# Mutational analysis of an antibody Fv directed at Cgi121

The target was the regulatory protein Cgi121 from the archaeon Methanocaldococcus jannaschii. The modelled binding site spanned helices and adjoining loops, where a hydrophobic patch lay beside polar and charged residues.

Target sequence: MIIRGIRGARINNEIFNLGLKFQILNADVVATKKHVLHAINQAKTKKPIAKSFWMEILVRASGQRQIHEAIKIIGAKDGNVCLICEDEETFRKIYELIGGEIDDSVLEINEDKERLIREIFKIRGFGNVVERVLEKIALIELKKE

Starting Fv: VH: QVQLQESGPGLVKPSETLSLTCTVSGFLLLKDGYHWVRQAPGKGLEWLGVIYLQGYENYNTPFTSRLTISVDTSKNQFSLKLSSVTAADTAVYYCARLDSNDNTHWGQGTLVTVSS VL: EIVLTQSPDFQSVTPKEKVTITCRASQSVDSYLHWYQQKPDQSPKLLIKHASTLVSGIPSRFSGSGSGTDFTLTINSLEAEDAATYYCQQGDQYPYTFGQGTKLEIK

Co-folded model of the target and the binder:
């Protein structure tokens, strides 16, 4: 499984028609690779909300139970993305279509990104933003049971 | 200025498959949900289902066995297929887009009559 | 499935009066309750999103309130063009559902 940050990607809708096993997230909302790895683990171990494993990663990473809200929160857009692929061949095929520069630093936290993440995940008070995001996505099972 | 336009046959025989296409004048967008809603003559609105480009789809419970929604990004279209139709499926069918600001944009609707 | 019950089913109203339409959900939908206007032979038109947020381009005489299970659409100082059928819709969980509609006529 390949997880890479890409700077300056342009989303090409054709990537969704290739039958490839991948997920692509808005890196501006990703709280480091730890956030992504935790979402992947939940997609493997929790009762699925979405019908596919790759979509479940997006849902879990968003901290939402509703697909619409999940896509709105962490769905990719042109710019900084986190590309998650089954294997290297899948990564190469997607990268050829979206372009940009491979740059894992887009996954790291900075002041502007921390402010956005705290707003989106509704994190109040002090504390490590990464750990607070992991807390929010761990609590997803308690929403509207 | 994104516009939606339904197209397809206005008359379908019972037991056959109702097939409609919605053409989006702009591009299909990753963050948007693409919905079908219908309205039987003189009745209220009934949500049928949604599709997202990422491959997520959801159907209203009565339709799960006979409804398929699909997308064709190369044509900027999404489609509805409803199998085994009866007179109860006679309705105006609307396509709609739920955008990332939670606004909705609707096609003008197309009447489909199920009759022998 | 979340059932939305509107009240009244029908109302005949004098211009410039205040109109109130209610929507009751069978279980909480938080603020994911939206209001639509539909005129004869037209597509639904979104008026209010998330219970109380007025959609851009909709006249300020329309307002929405409520959360959880009880919601209200208000038209202050009704105008003739407001004659239509009004629907509430919940977007909290699939399947999305609509209320049965409220037909509003002008006296």
């Amino acid at each position: 499984m390949i997880i890479r940050g890409i700077r300056g990607a342009r989303i090409n809708n054709e990537i969704f028609n290739l039958g490839l096993k991948f997920q692509i997230l808005n890196a501006d909302v990703v709280a480091t690779k730890k956030h992504v790895l935790h979402a992947i683990n939940q997609a493997k171990t929790k009762k699925p909300i979405a019908k596919s494993f790759w979509m479940e990663i997006l849902v879990r990473a968003s901290g939402q139970r509703q697909i619409h809200e999940a896509i709105k929160i962490i769905g990719a857009k042109d710019g900084n993305v986190c590309l998650i692929c089954e294997d290297e061949e899948t990564f190469r095929k997607i990268y050829e279509l979206i372009g940009g520069e491979i740059d894992d630093s887009v996954l790291e936290i900075n002041e502007d990104k921390e402010r956005l993440i705290r707003e989106i995940f509704k994190i109040r008070g002090f504390g490590n933003v990464v750990e607070r995001v992991l807390e929010k996505i761990a609590l997803i099972e308690l929403k509207k049971e | 200025q994104v516009q939606l336009q339904e197209s397809g046959p206005g008359l379908v025989k019972p037991s056959e498959t109702l097939s409609l296409t919605c053409t989006v004048s702009g591009f299909l967008l990753l963050k948007d949900g693409y919905h079908w809603v219908r309205q039987a003559p003189g009745k209220g609105l009934e949500w049928l289902g949604v599709i997202y480009l990422q491959g997520y789809e959801n159907y209203n419970t009565p339709f799960t066995s006979r409804l398929t929604i699909s997308v064709d990004t190369s044509k900027n279209q999404f489609s509805l297929k409803l199998s085994s139709v009866t007179a109860a499926d006679t309705a105006v069918y609307y396509c709609a887009r739920l955008d990332s600001n939670d606004n909705t944009h609707w096609g003008q609707g197309t009447l489909v009559t199920v009759s022998s | 499935e979340i059932v939305l019950t509107q009240s009244p089913d029908f109302q005949s109203v004098t211009p410039k009066e205040k109109v109130t339409i209610t929507c009751r959900a069978s279980q909480s939908v938080d603020s994911y309750l939206h209001w639509y206007q539909q005129k004869p032979d037209q597509s639904p038109k979104l008026l209010i999103k998330h219970a109380s947020t007025l959609v851009s381009g909709i006249p300020s005489r329309f307002s929405g309130s409520g959360s959880g299970t009880d919601f209200t659409l208000t038209i202050n100082s009704l105008e003739a063009e407001d004659a239509a059928t009004y629907y509430c819709q919940q977007g909290d969980q699939y399947p999305y559902t609509f209320g049965q509609g409220t037909k509003l006529e002008i006296k």

Target F16, M55, I67 and I71 supplied much of the hydrophobic surface, and K51, Q66, H68, E69 and K72 offered polar partners. Binder residues are marked HC (heavy chain) or LC (light chain) and numbered sequentially along each chain, not by an antibody scheme. All structures and changes in binding came from computation, and none was measured. Each round mutated the current lead, the best design up to that point, and was compared with it.

## Round 1: HC L30A and LC Y32E

HC L30, in CDR-H1, rested against target I11 and F16, and LC Y32, in CDR-L1, against target E69. Changing them to alanine and glutamate was strongly disfavored by the calculation, and no reliable binding mode emerged. Lost hydrophobic contact or repulsion from E69 could each have been responsible. The starting design remained the current lead.

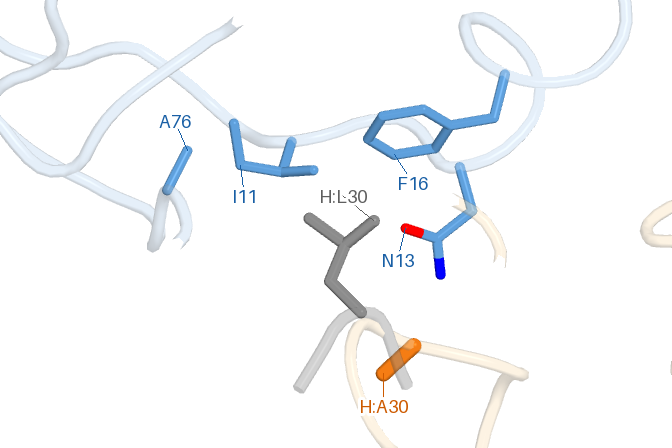
HC L30A, with the old side chain in gray, the new one in orange, and target I11, N13, F16 and A76 in blue. Throughout, dashed lines are the polar contacts of just the one model drawn; the text goes by what most predictions agree on, which may be fewer bonds.

## Round 2: HC S100T

HC S100, in CDR-H3, only grazed target K72. The threonine variant was a far better predicted binder and became the current lead. HC T100 packed against K72, and LC Y32 gained contact with target Q66. The added methyl group probably gave the aliphatic stem of the lysine a surface to rest on.

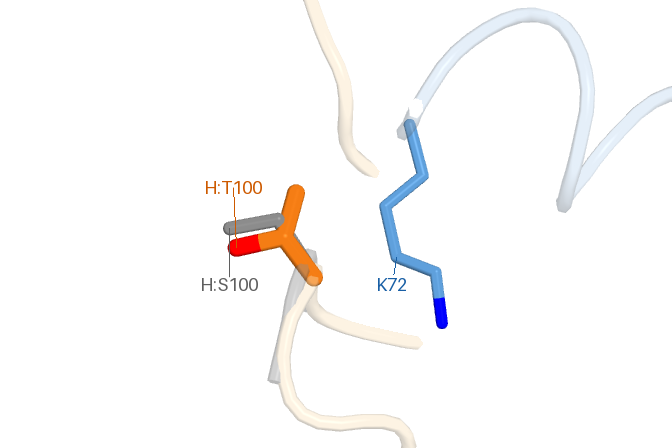
HC S100T, shown with target K72.

## Round 3: HC Q54I and HC L98Q

HC Q54, in CDR-H2, contacted target F16, and HC L98, in CDR-H3, contacted target H68. Their mutation to isoleucine and glutamine was predicted to be harmless but no improvement, and was not kept. HC I54 reached target F16, M55 and I71, whereas HC Q98 hardly met H68 and HC Y52 lost its hydrogen bond to that histidine. Gains and losses may have cancelled.

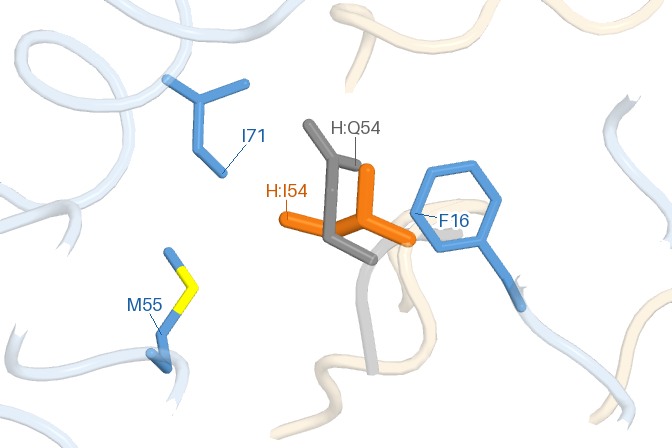
HC Q54I, shown with target F16, M55 and I71.

## Round 4: HC K31L, HC Y52F and HC D102S

HC K31, in CDR-H1, lay against target I71 and G75 and hydrogen-bonded to the G75 backbone. HC Y52, in CDR-H2, touched target H68 and I71. Both it and HC D102, in CDR-H3, hydrogen-bonded to H68, and the aspartate also formed a salt bridge with target K72 while lying near E69.

The triple mutant was far inferior by the score and was discarded. It had no dependable placement, plausibly because each mutation removed a group engaged in polar bonding.

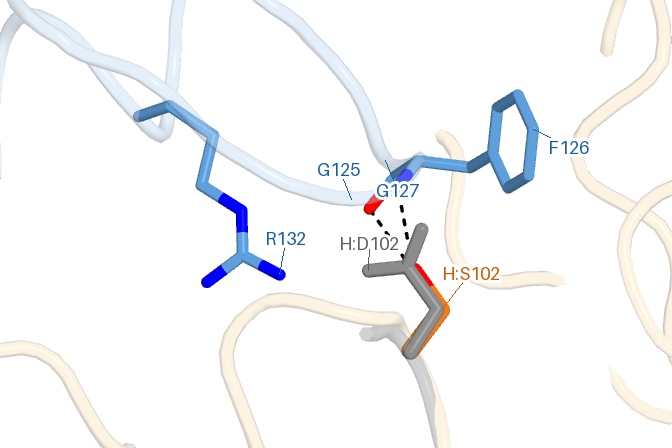
HC D102S, shown with target G125, F126, G127 and R132.

## Round 5: HC L28S

HC L28, in CDR-H1, made only glancing contact with target N13. Serine was predicted to be harmful and was not retained. It found no stable partner, while HC T100 lost its packing against target K72, as did framework residue HC T73 against N13. The leucine may have helped position its loop, although its own contacts did not explain the result.

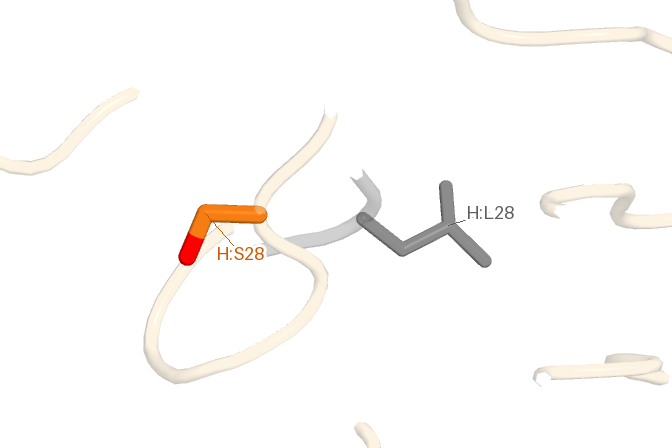
HC L28S, with no target residue near enough to be drawn.

## Round 6: HC Q54I and LC Y32F

Isoleucine again replaced HC Q54, beside target F16, and phenylalanine replaced LC Y32, which touched target Q66 and E69. The variant was probably a poorer predicted binder, so the current lead stood. The Fv shifted, leaving HC I54 without a steady contact and LC F32 against target R124. The tyrosine hydroxyl may have helped orient the Fv, but its removal was not tested alone.

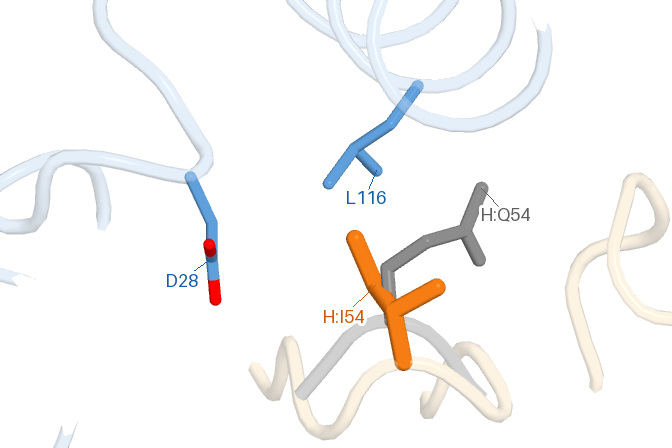
HC Q54I, shown with target D28 and L116.

## Round 7: HC Q54F and HC N101K

HC Q54 touched target F16, whereas HC N101, in CDR-H3, had no consistent partner. Introducing phenylalanine and lysine was predicted to be very harmful, and neither was kept. The complex could not be modelled with confidence. The ring may have been too bulky for the patch, or the added positive charge unsuitable in a loop facing target K72.

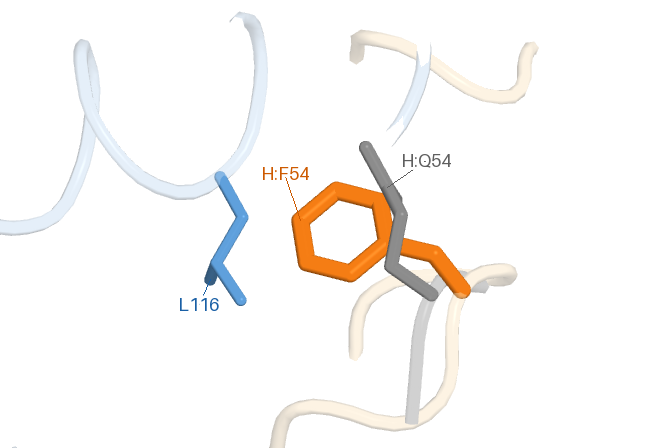
HC Q54F, shown with target L116.

## Round 8: HC K31A

HC K31, which lay along target I71 and bonded to the G75 backbone, was shortened to alanine. The modelled interface deteriorated, and the lysine stayed. HC A31 only brushed I71 and no longer reached G75. This single mutation suggested that the position needed a long side chain ending in a hydrogen-bond donor.

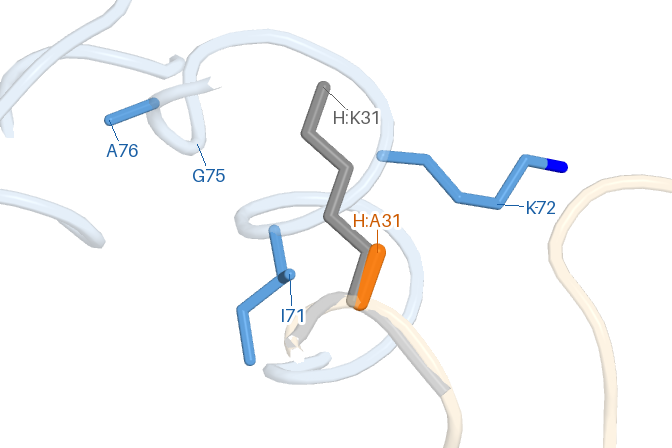
HC K31A, shown with target I71, K72, G75 and A76.

## Round 9: HC Q54I, HC E57Q and HC D102S

HC Q54 contacted target F16, and HC E57, also in CDR-H2, skimmed target K51. HC D102 bonded to target H68 and K72. The calculation strongly disfavored the three mutations together, and they were dropped. No trustworthy pose was found. Suspicion fell on HC D102S, shared with round 4, although neither round isolated it.

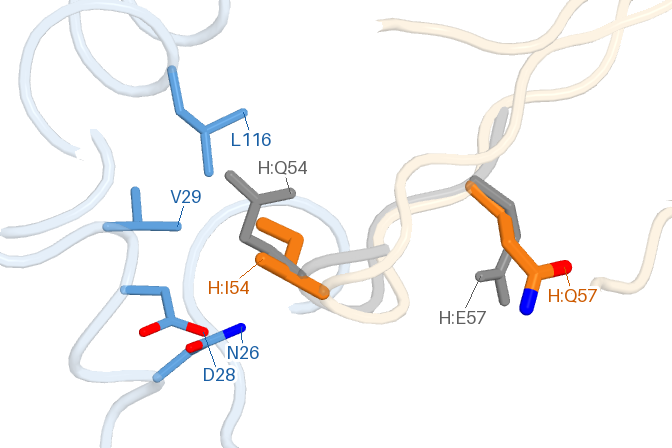
HC Q54I and HC E57Q, shown with target N26, D28, V29 and L116.

## Round 10: HC Y56M and LC D92E

HC Y56, in CDR-H2, covered target M55 and I67, and LC D92, in CDR-L3, hydrogen-bonded to target Q66. With methionine and glutamate, the design was inferior by the score and was set aside. HC M56 kept the tyrosine's partners and added target A50 and K51, but LC E92 scarcely reached Q66. Packing of LC Y32 against Q66 and HC T100 against target K72 also disappeared. These losses may have outweighed the methionine's wider reach.

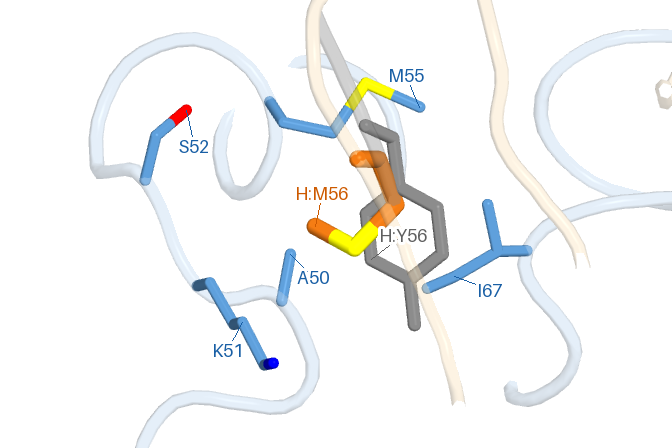
HC Y56M, shown with target A50, K51, S52, M55 and I67.

## Round 11: HC L28K, HC K31R and LC D92Y

Before mutation, HC L28 grazed target N13, HC K31 engaged target I71 and G75, and LC D92 bonded to target Q66. The combination was about equal by the score, leaving the current lead unchanged. HC K28 formed a salt bridge with target D78. HC R31 preserved the packing but lost the backbone bond and approached the like charge of target K77, while LC Y92 made only marginal contacts. The new salt bridge may have offset these costs.

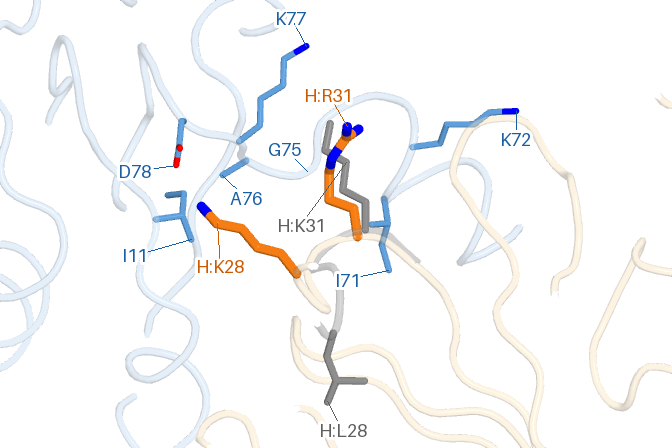
HC K31R and HC L28K, shown with target residues including I71, G75, K77 and D78.

## Round 12: HC Y52S

HC Y52 packed against target H68 and I71 and hydrogen-bonded to the histidine. Serine alone made a far poorer predicted binder and was rejected. The Fv no longer had a well-defined position on the target. The tyrosine therefore appeared to be an anchor, whose ring and reach a short hydroxyl-bearing side chain could not replace.

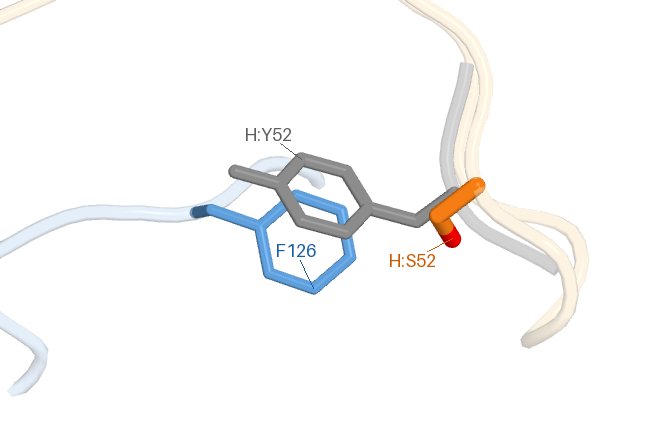
HC Y52S, shown with target F126.

## Round 13: HC Q54I, HC E57T and HC L98Q

The mutations of round 3, at residues touching target F16 and H68, were joined by threonine in place of HC E57, which lightly contacted target K51. The modelled interface improved, and all three entered the current lead.

HC I54 packed against target F16, M55 and I71, and HC Q98 against H68. The backbones of HC D99 and HC T100 gained hydrogen bonds to target H68 and K72, respectively, while HC D102 lost its salt bridge. Comparison with round 3 indicated that HC E57T made the difference in this background. Its own contact with K51 remained faint, so the effect was probably indirect.

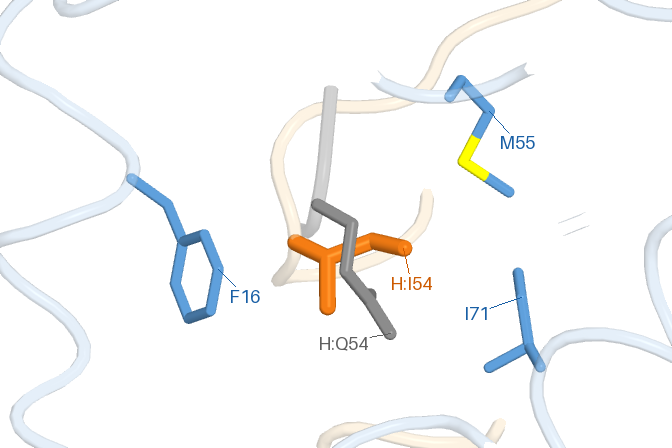
HC Q54I, shown with target F16, M55 and I71.

## Round 14: HC K31R, HC D102G and LC D92Y

HC K31 now bonded to the backbones of target K72 and G75. HC D102 bonded to target H68, and LC D92 to target Q66. Mutating all three was predicted to be severely harmful, and the current lead was retained. No convincing complex was obtained. Because the arginine and tyrosine had been tolerated in round 11, albeit in another background, glycine was the likeliest cause, perhaps by loosening CDR-H3.

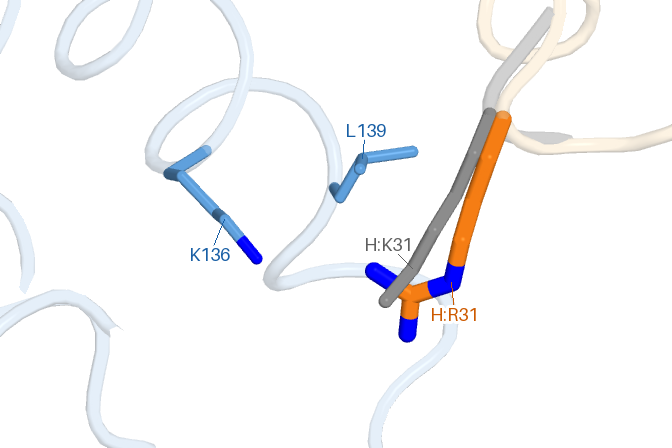
HC K31R, shown with target K136 and L139.

## Round 15: HC Q98H and HC T104I

Within CDR-H3, HC Q98 rested against target H68, and HC T104 had no lasting target contact. Histidine and isoleucine at these positions were heavily disfavored by the calculation and were not adopted. The binding mode became uncertain. Crowding at H68 or an altered loop base might have been responsible, but no reliable contacts were available to distinguish them.

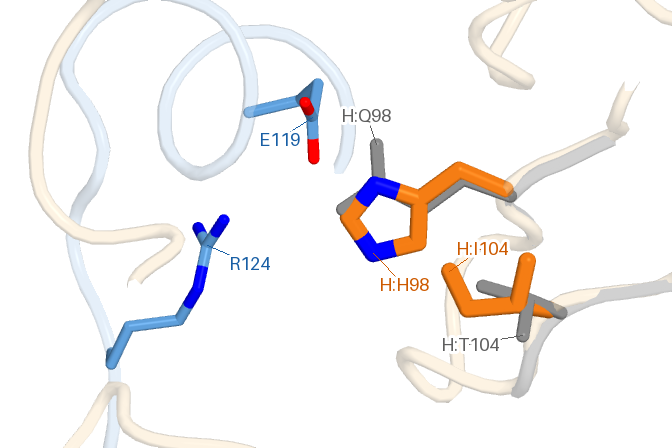
HC Q98H and HC T104I, shown with target E119 and R124.

## Round 16: HC N58D and LC Y94F

HC N58, in CDR-H2, just reached target K51, and LC Y94, in CDR-L3, lay against target I67. Aspartate and phenylalanine together were predicted to be helpful, and both were carried forward. HC D58 packed against K51 and formed a salt bridge with it, and HC Y56 gained a hydrogen bond to the K51 backbone. LC F94 kept the I67 contact. The charge pair was a plausible source of the gain, though the mutations were not tested separately.

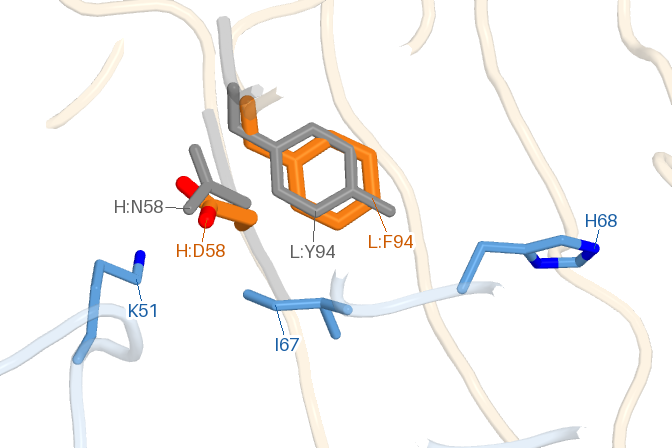
LC Y94F and HC N58D, shown with target K51, I67 and H68.

## The final design and the preferences of the site

The best design overall came from round 16 and carried HC Q54I, E57T, N58D, L98Q and S100T, together with LC Y94F. It was a far better predicted binder than the starting Fv, and its interface was modelled with confidence.

Final Fv: VH: QVQLQESGPGLVKPSETLSLTCTVSGFLLLKDGYHWVRQAPGKGLEWLGVIYLIGYTDYNTPFTSRLTISVDTSKNQFSLKLSSVTAADTAVYYCARQDTNDNTHWGQGTLVTVSS VL: EIVLTQSPDFQSVTPKEKVTITCRASQSVDSYLHWYQQKPDQSPKLLIKHASTLVSGIPSRFSGSGSGTDFTLTINSLEAEDAATYYCQQGDQFPYTFGQGTKLEIK

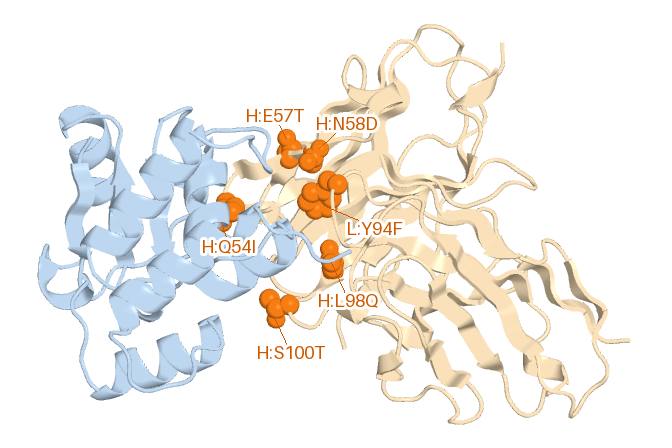
The whole final complex, with the target in pale blue, the binder in pale orange, and side chains that differ from the start as orange spheres.

The predictions favored a binder that covered the hydrophobic patch, with HC L30 on target I11 and F16, HC I54 across F16, M55 and I71, and the rings of HC Y56 and LC F94 on I67. Single mutations gave the clearest support to tyrosine at HC 52 for target H68 and I71, threonine at HC 100 for target K72, and a long hydrogen-bond donor at HC 31 for the target backbone near G75. Around this core, the favored design paired an acid at HC 58 with target K51, and held target Q66 through hydrogen bonds from LC Y32 and LC D92. Isoleucine at HC 54 and glutamine at HC 98 were favored only alongside threonine at HC 57.

The predictions argued against small side chains at HC 28, 31 and 52. Less directly, because the evidence came from combined mutations, they argued against replacing LC Y32 or HC D102. Every variant lacking that aspartate was a far poorer predicted binder, even though in the final model it merely lay near the like charge of target E69. A seemingly unfavorable contact was thus not sufficient reason to remove a residue.